Student: The target is the phage-type transcriptional regulator annotated as a beta-lactams repressor.

Target sequence: MLNKKLPDSEFKIMKYIWNTGYKTVISKDVADEMEKIYKWKQTTTLTLLLRLTKRGFLASQKIGKHTHYTILIKEKEYLKSETKKLFGGLHNNPLSQLISKLHDKEEVSIDKIDALEKWLRSLQEDEE

Starting binder: LNFEGDMAEIVRLFDAGKYGEVISRLKDIVRQVNASDEHEEVKALAREGLNLKIESTEQVKALQ

Backbone model:
């Protein structure tokens, strides 16, 4: 069964967290920002953080009186995974076959074939 | 939203030399991506690959 994409509300939280540049964020800071931008109650944000933790996007740790969340899935990793799902995954999928068949056509410029291969490889691997 | 079946048909059309149909189907997939509820970042990455395939197939078609 394919993983479902994040609901919009959970994606909004992850976008904020990914954009902080930190590996770890505090629940209060996330709740404060979501209330500022979207007018969400703190309890709504805390519920969504729990769902993201259960989905494997975040790991939680209580440090003192505050819950800290560490990023487990990077933004590029998530976006590439969702894009791959549009084309049925990458194991012998038709997308790879179509690119392979272009190699047999001398009419296609080497630059286009290289660009297609780089695009496909980027979906299969995280960039360093 | 899943284009795996569409890609399989596009492979068959390409093998049959029906490049105009390949291009038409790829452009239809782009329209469906644009209209979908996917995250905009996903749409952009998908469009990148689809447009490259359209362009490469146009090169092949031009020599028919």
């Amino acid at each position: 069964m394919l993983n479902k994409k994040l609901p919009d509300s959970e994606f909004k939280i992850m976008k904020y967290i990914w954009n902080t540049g930190y590996k770890t964020v505090i629940s209060k800071d996330v709740a404060d920002e979501m209330e500022k931008i979207y007018k969400w109650k703190q309890t709504t944000t805390l519920t969504l953080l729990l769902r993201l933790t259960k989905r494997g996007f975040l790991a939680s740790q209580k440090i003192g009186k505050h819950t800290h969340y560490t990023i487990l899935i990077k933004e590029k990793e998530y976006l590439k995974s969702e894009t791959k799902k549009l084309f049925g995954g990458l194991h012998n999928n038709p997308l790879s076959q179509l690119i392979s068949k272009l190699h047999d056509k001398e009419e296609v410029s080497i630059d286009k074939i290289d660009a297609l291969e780089k695009w496909l490889r980027s979906l299969q691997e995280d960039e360093e | 939203l899943n284009f795996e079946g569409d890609m399989a048909e596009i492979v068959r059309l390409f093998d049959a030399g029906k490049y105009g149909e390949v291009i038409s189907r790829l452009k239809d997939i782009v329209r469906q991506v644009n209209a979908s509820d996917e995250h905009e970042e996903v749409k952009a990455l998908a469009r990148e690959g689809l447009n490259l395939k359209i362009e490469s197939t146009e090169q092949v078609k031009a020599l028919q």

Tutor: All structures and binding outcomes here are computer predictions, not measurements.

Student: What does the binder mutation L45->I in helix 3 do in the first trial?

Tutor: It ranks far better than the start and becomes the running best. The side chain trades target L123 for L79, keeping T83 and a backbone hydrogen bond with W119. Binder K53 and Q59 also gain contacts. Isoleucine branches closer to the backbone, so it may fit this spot more snugly.

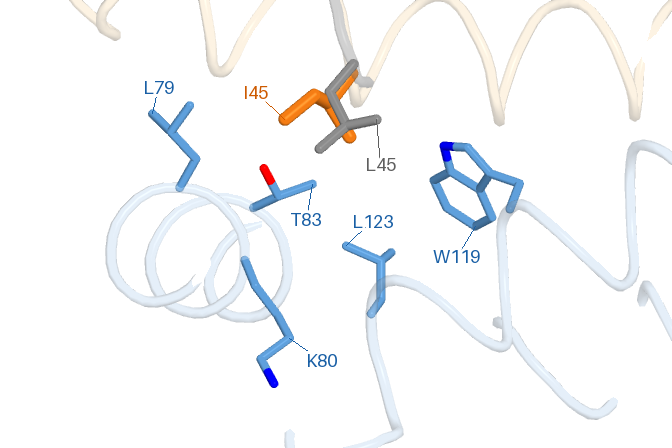
L45->I beside target L79, T83, W119 and L123, with the old side chain gray, the new one orange and target residues blue. Dashes in these pictures mark polar contacts in a single prediction; a bond that most other predictions lack is treated as absent in the text.

Student: What about E38->W, in the loop before helix 3?

Tutor: Computed binding drops sharply, so E38 stays. The glutamate rests against target L86, near the like-charged E82. With tryptophan, the binder cannot be placed reliably. The large ring may be hard to accommodate, but there are no dependable contacts to check.

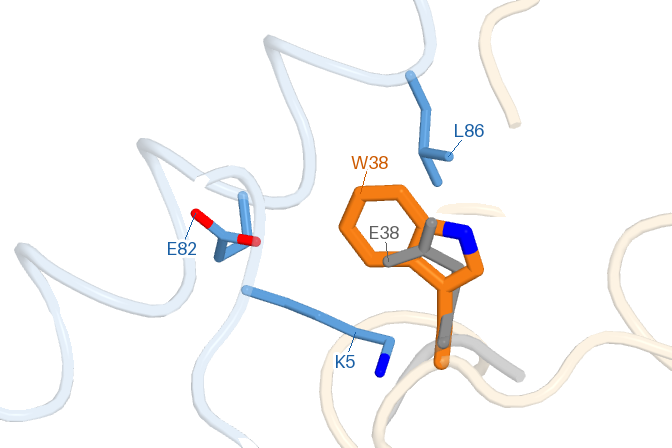
E38->W with target K5, E82 and L86.

Student: And E4->G in helix 1?

Tutor: The ranking hardly moves, and E4 stays. Glutamate lies against target G88 and P94, which glycine only grazes. That side chain seems to contribute little.

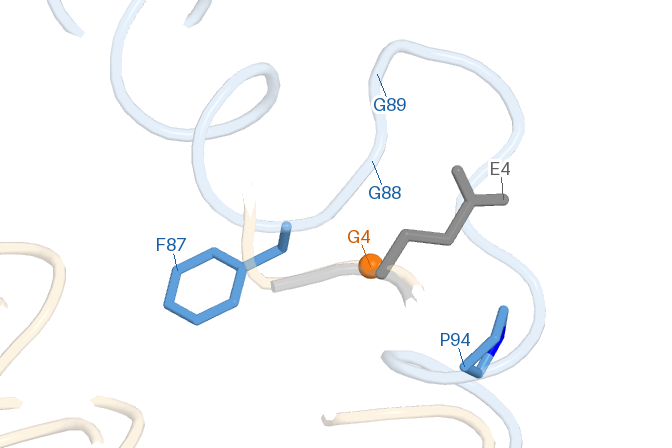
E4->G near target F87, G88 and P94.

Student: How does S56->L in helix 3 fare?

Tutor: It is predicted to bind more tightly and joins I45 in the running best. Serine touches target L102 and V108. Leucine keeps L102 and reaches L98, K112, I113 and L116. It probably fills a largely hydrophobic hollow that the small, polar serine leaves open.

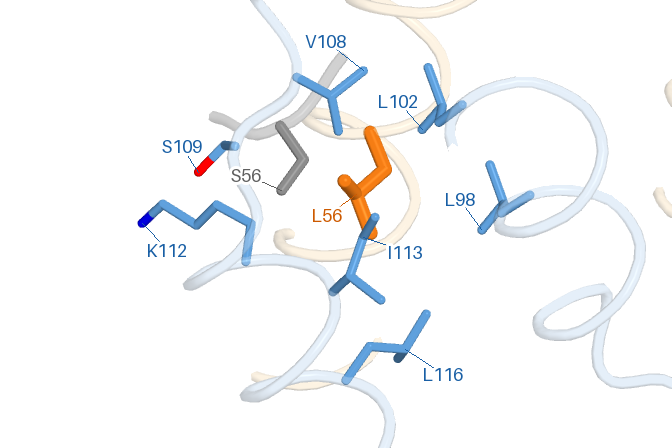
S56->L among target L98, L102, V108, K112, I113 and L116.

Student: What happens with M7->F in helix 1?

Tutor: The calculation disfavors it, so we keep M7. Methionine touches target F87, and phenylalanine adds P94 and L95. However, binder F3 loses F87 and other helix 1 contacts shift. The rigid ring may disturb its neighbors where a flexible chain adapts.

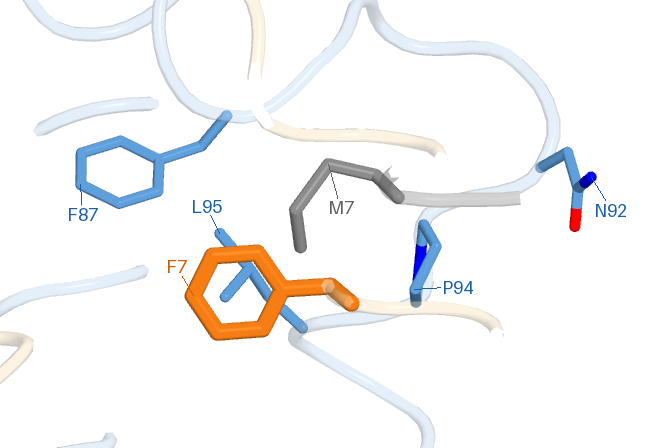
M7->F beside target F87, P94 and L95.

Student: And E41->Q in helix 3?

Tutor: It ranks far worse and is dropped. Glutamate packs against target F11 and L79 and forms a salt bridge with K15. Glutamine keeps F11 and L79 but loses K15. Since the two side chains are nearly the same size, the missing charge is the likely cause.

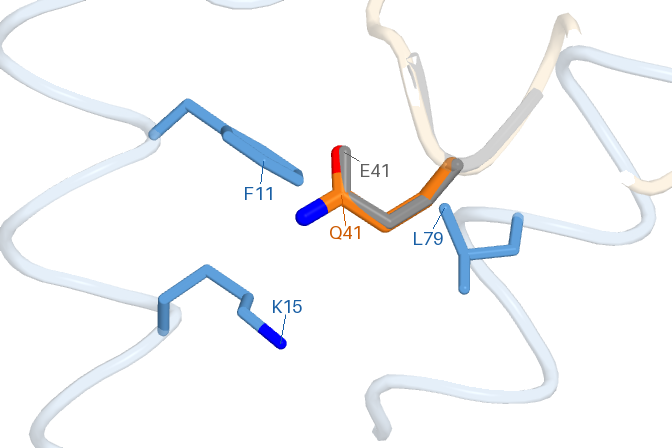
E41->Q with target F11, K15 and L79.

Student: What about V42->I next door?

Tutor: Predicted binding is much weaker, so V42 remains. Valine touches target E82, and isoleucine touches both E82 and L79. The added contact does not explain the loss, though the extra methyl group may crowd a tight spot.

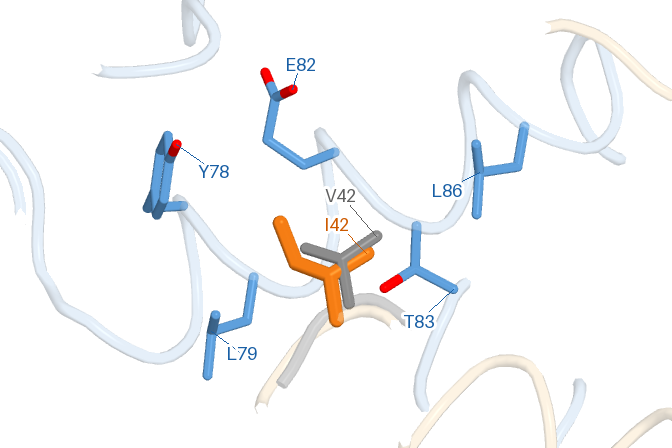
V42->I near target L79, E82 and T83.

Student: How does F3->Y in the opening loop do?

Tutor: Computed binding goes down, and F3 stays. Both rings lie against target L86 and F87, and both residues make a backbone hydrogen bond with L86. The contacts reveal no clear cause, but a hydroxyl may be costly to bury beside these nonpolar residues.

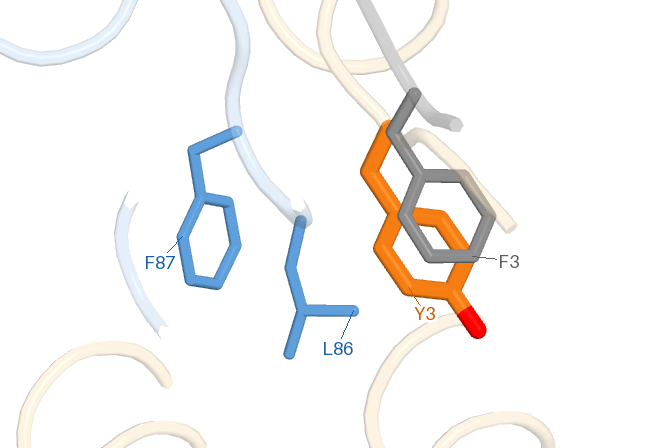
F3->Y against target L86 and F87.

Student: What does K53->M in helix 3 bring?

Tutor: It is favored by the calculation, so the running best now carries L45->I/K53->M/S56->L. Lysine touches target P94 and L116, whereas methionine reaches L95, L98, L116 and W119. Binder M7 also regains P94 and L95. Methionine is long and flexible like lysine but uncharged, which probably suits this greasy patch.

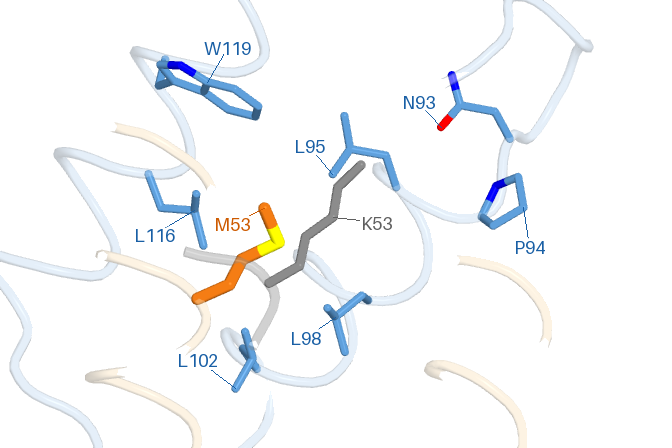
K53->M among target P94, L95, L98, L116 and W119.

Student: And A8->R in helix 1?

Tutor: It ranks about level with the running best and is not kept. Either residue touches only target P94, so the long, charged side chain finds no new partner.

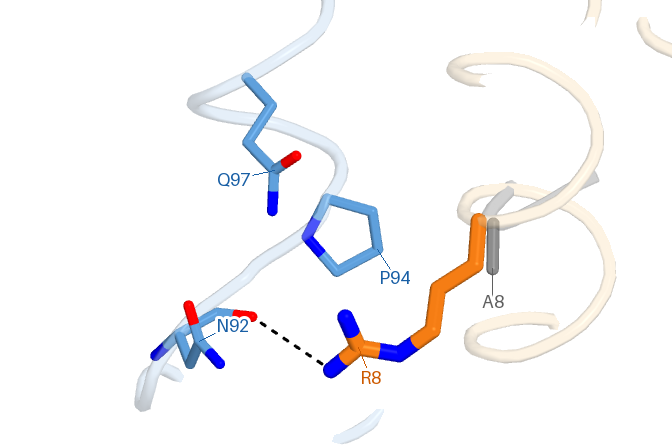
A8->R near target N92, P94 and Q97.

Student: What happens with L56->Y?

Tutor: It ranks worse, and leucine stays. Tyrosine keeps target L102, V108, K112 and I113 but loses L116, while binder Q59 loses its hydrogen bond to the backbone of target S109. The hollow seems to suit a medium aliphatic side chain better than a large ring with a polar tip.

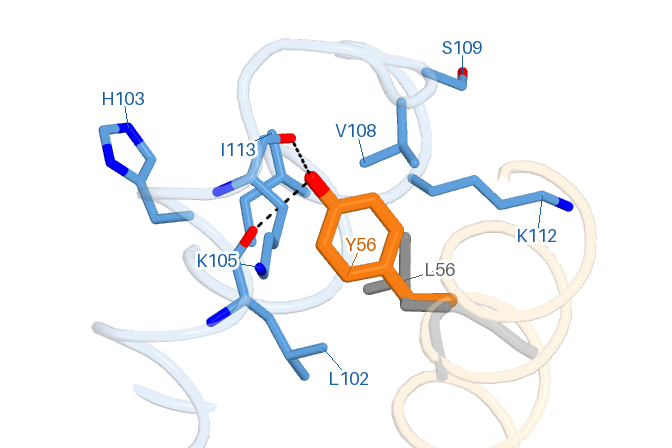
L56->Y with target L102, V108, S109, K112 and I113.

Student: How about F14->Y in helix 1?

Tutor: Computed binding is essentially unchanged, so we keep F14. The ring still meets target L98, K101 and L102, but contact with K105 goes, as does binder Y19's hydrogen bond to that lysine. Those links appear dispensable here.

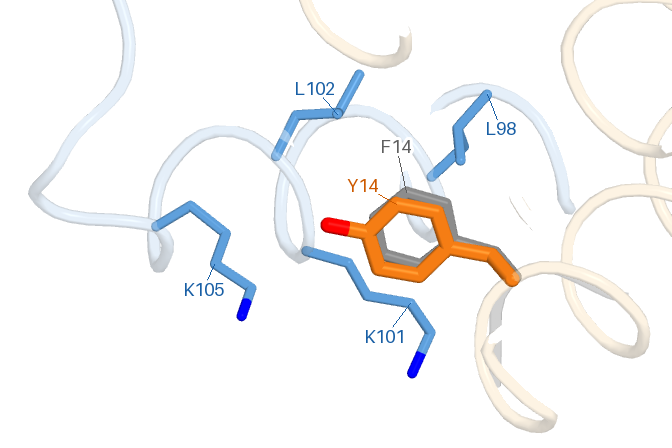
F14->Y beside target L98, K101, L102 and K105.

Student: And E4->D?

Tutor: The calculation has no real preference, and E4 remains. The shorter aspartate only brushes target G88 and P94. As with glycine, loosening these contacts seems to cost little.

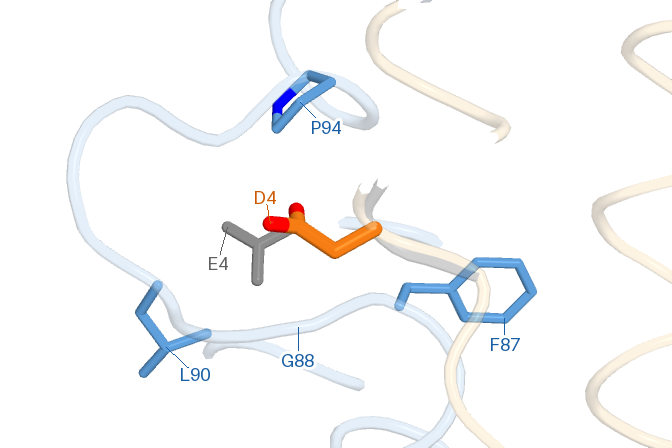
E4->D near target F87, G88 and P94.

Student: What does D37->E do, in the loop before helix 3?

Tutor: It ranks about the same and is set aside. The backbone hydrogen bond with target K5 survives, but the salt bridge to it is lost. This charge pair apparently matters much less than the one between binder E41 and target K15.

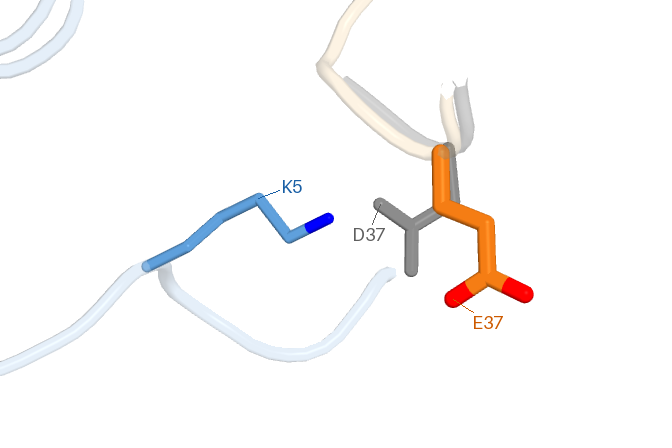
D37->E beside target K5.

Student: What about L56->R?

Tutor: It is predicted to bind far more weakly and is discarded. The binder takes a different pose. Leucine sits among target L102, V108, K112, I113 and L116, but arginine ends up against T83 and L86, forming a salt bridge with E127. A positive charge probably fits poorly in a hydrophobic hollow bordered by a lysine.

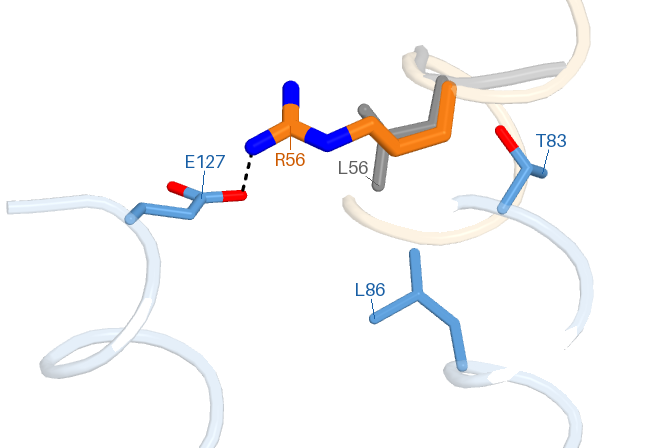
L56->R with target T83, L86 and E127, the old binder laid onto the new pose.

Student: How does T57->A in helix 3 fare?

Tutor: The ranking holds steady, and T57 stays. Threonine and alanine both just skim target L102, so there is little to lose.

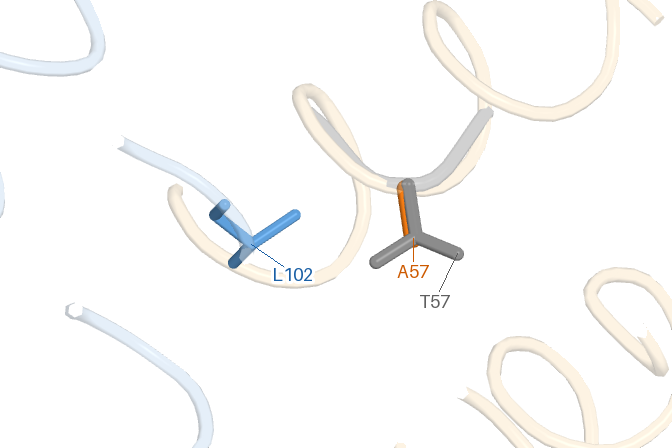
T57->A near target L102.

Student: And L1->I at the N-terminus?

Tutor: Predicted binding is much the same, so L1 is retained. Leucine rests on target L86, while isoleucine only grazes K85 and L86. This terminal contact seems minor.

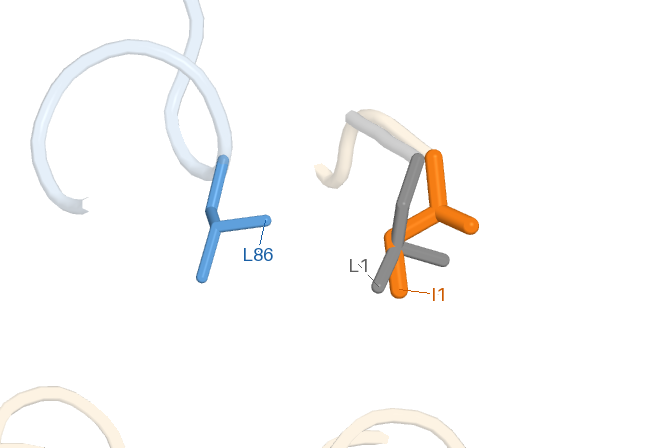
L1->I near target L86.

Student: What happens with E38->L?

Tutor: It is neither favored nor disfavored, and E38 stays. Leucine keeps the contact with target L86 and removes the negative charge near E82, so that repulsion is probably mild. It also suggests that tryptophan's trouble here comes from size or shape rather than loss of charge.

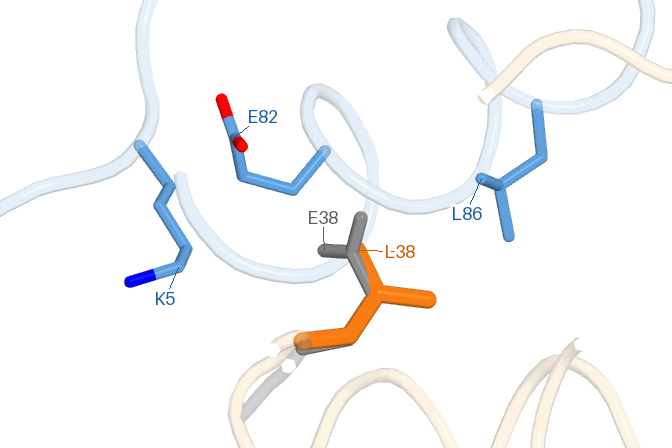
E38->L with target K5, E82 and L86.

Student: And T57->V?

Tutor: Computed binding barely changes, so threonine remains. Valine makes fuller contact with target L102, without apparent benefit. Together with alanine, this suggests a tolerant position at the edge of the interface.

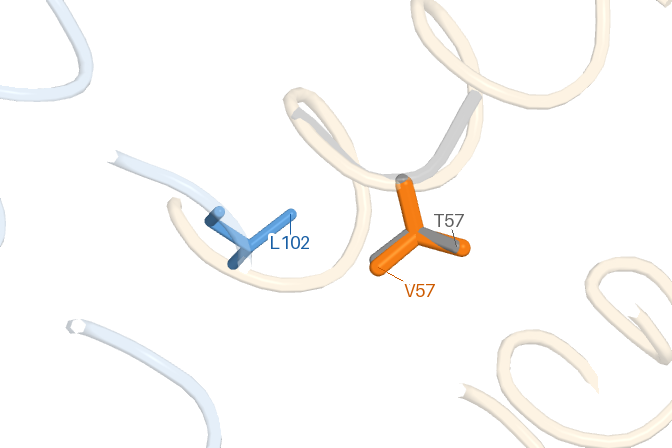
T57->V beside target L102.

Student: Which design comes out best overall?

Tutor: The one carrying L45->I/K53->M/S56->L. It ranks far better than the start, and its interface is predicted with confidence.

Final binder: LNFEGDMAEIVRLFDAGKYGEVISRLKDIVRQVNASDEHEEVKAIAREGLNLMIELTEQVKALQ

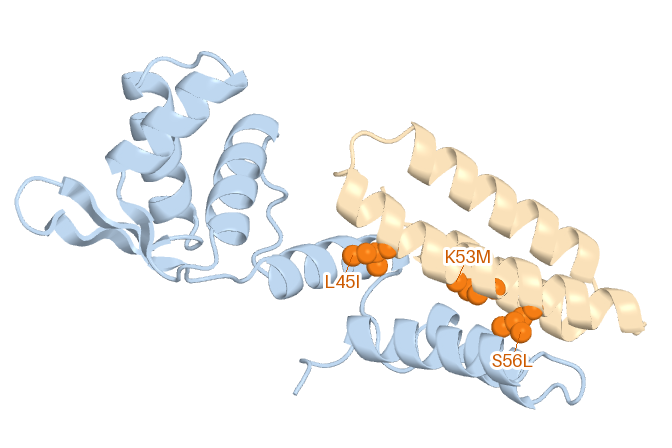
The whole final complex, with the target pale blue, the binder pale orange and the side chains that differ from the start as orange spheres.

Student: So what does this target want from a binder?

Tutor: The predictions favor well-fitted nonpolar side chains along binder helix 3. That means isoleucine at 45 against target T83, methionine at 53 against L95, L98, L116 and W119, and leucine at 56 among L102, V108, I113 and L116. They also favor a negative charge at 41, paired with target K15, and the compact valine at 42. Beside target L86 and F87, they prefer phenylalanine to tyrosine at binder position 3 and methionine to phenylalanine at 7.

Binder positions 1, 4, 8, 14, 37 and 57 tolerate the substitutions tried, and 38 accepts leucine. The calculation argues against neutralizing 41, adding bulk at 42, placing tryptophan at 38, or putting tyrosine or arginine at 56. Extra contacts seem to raise predicted binding only when the side chain's shape and polarity suit the site.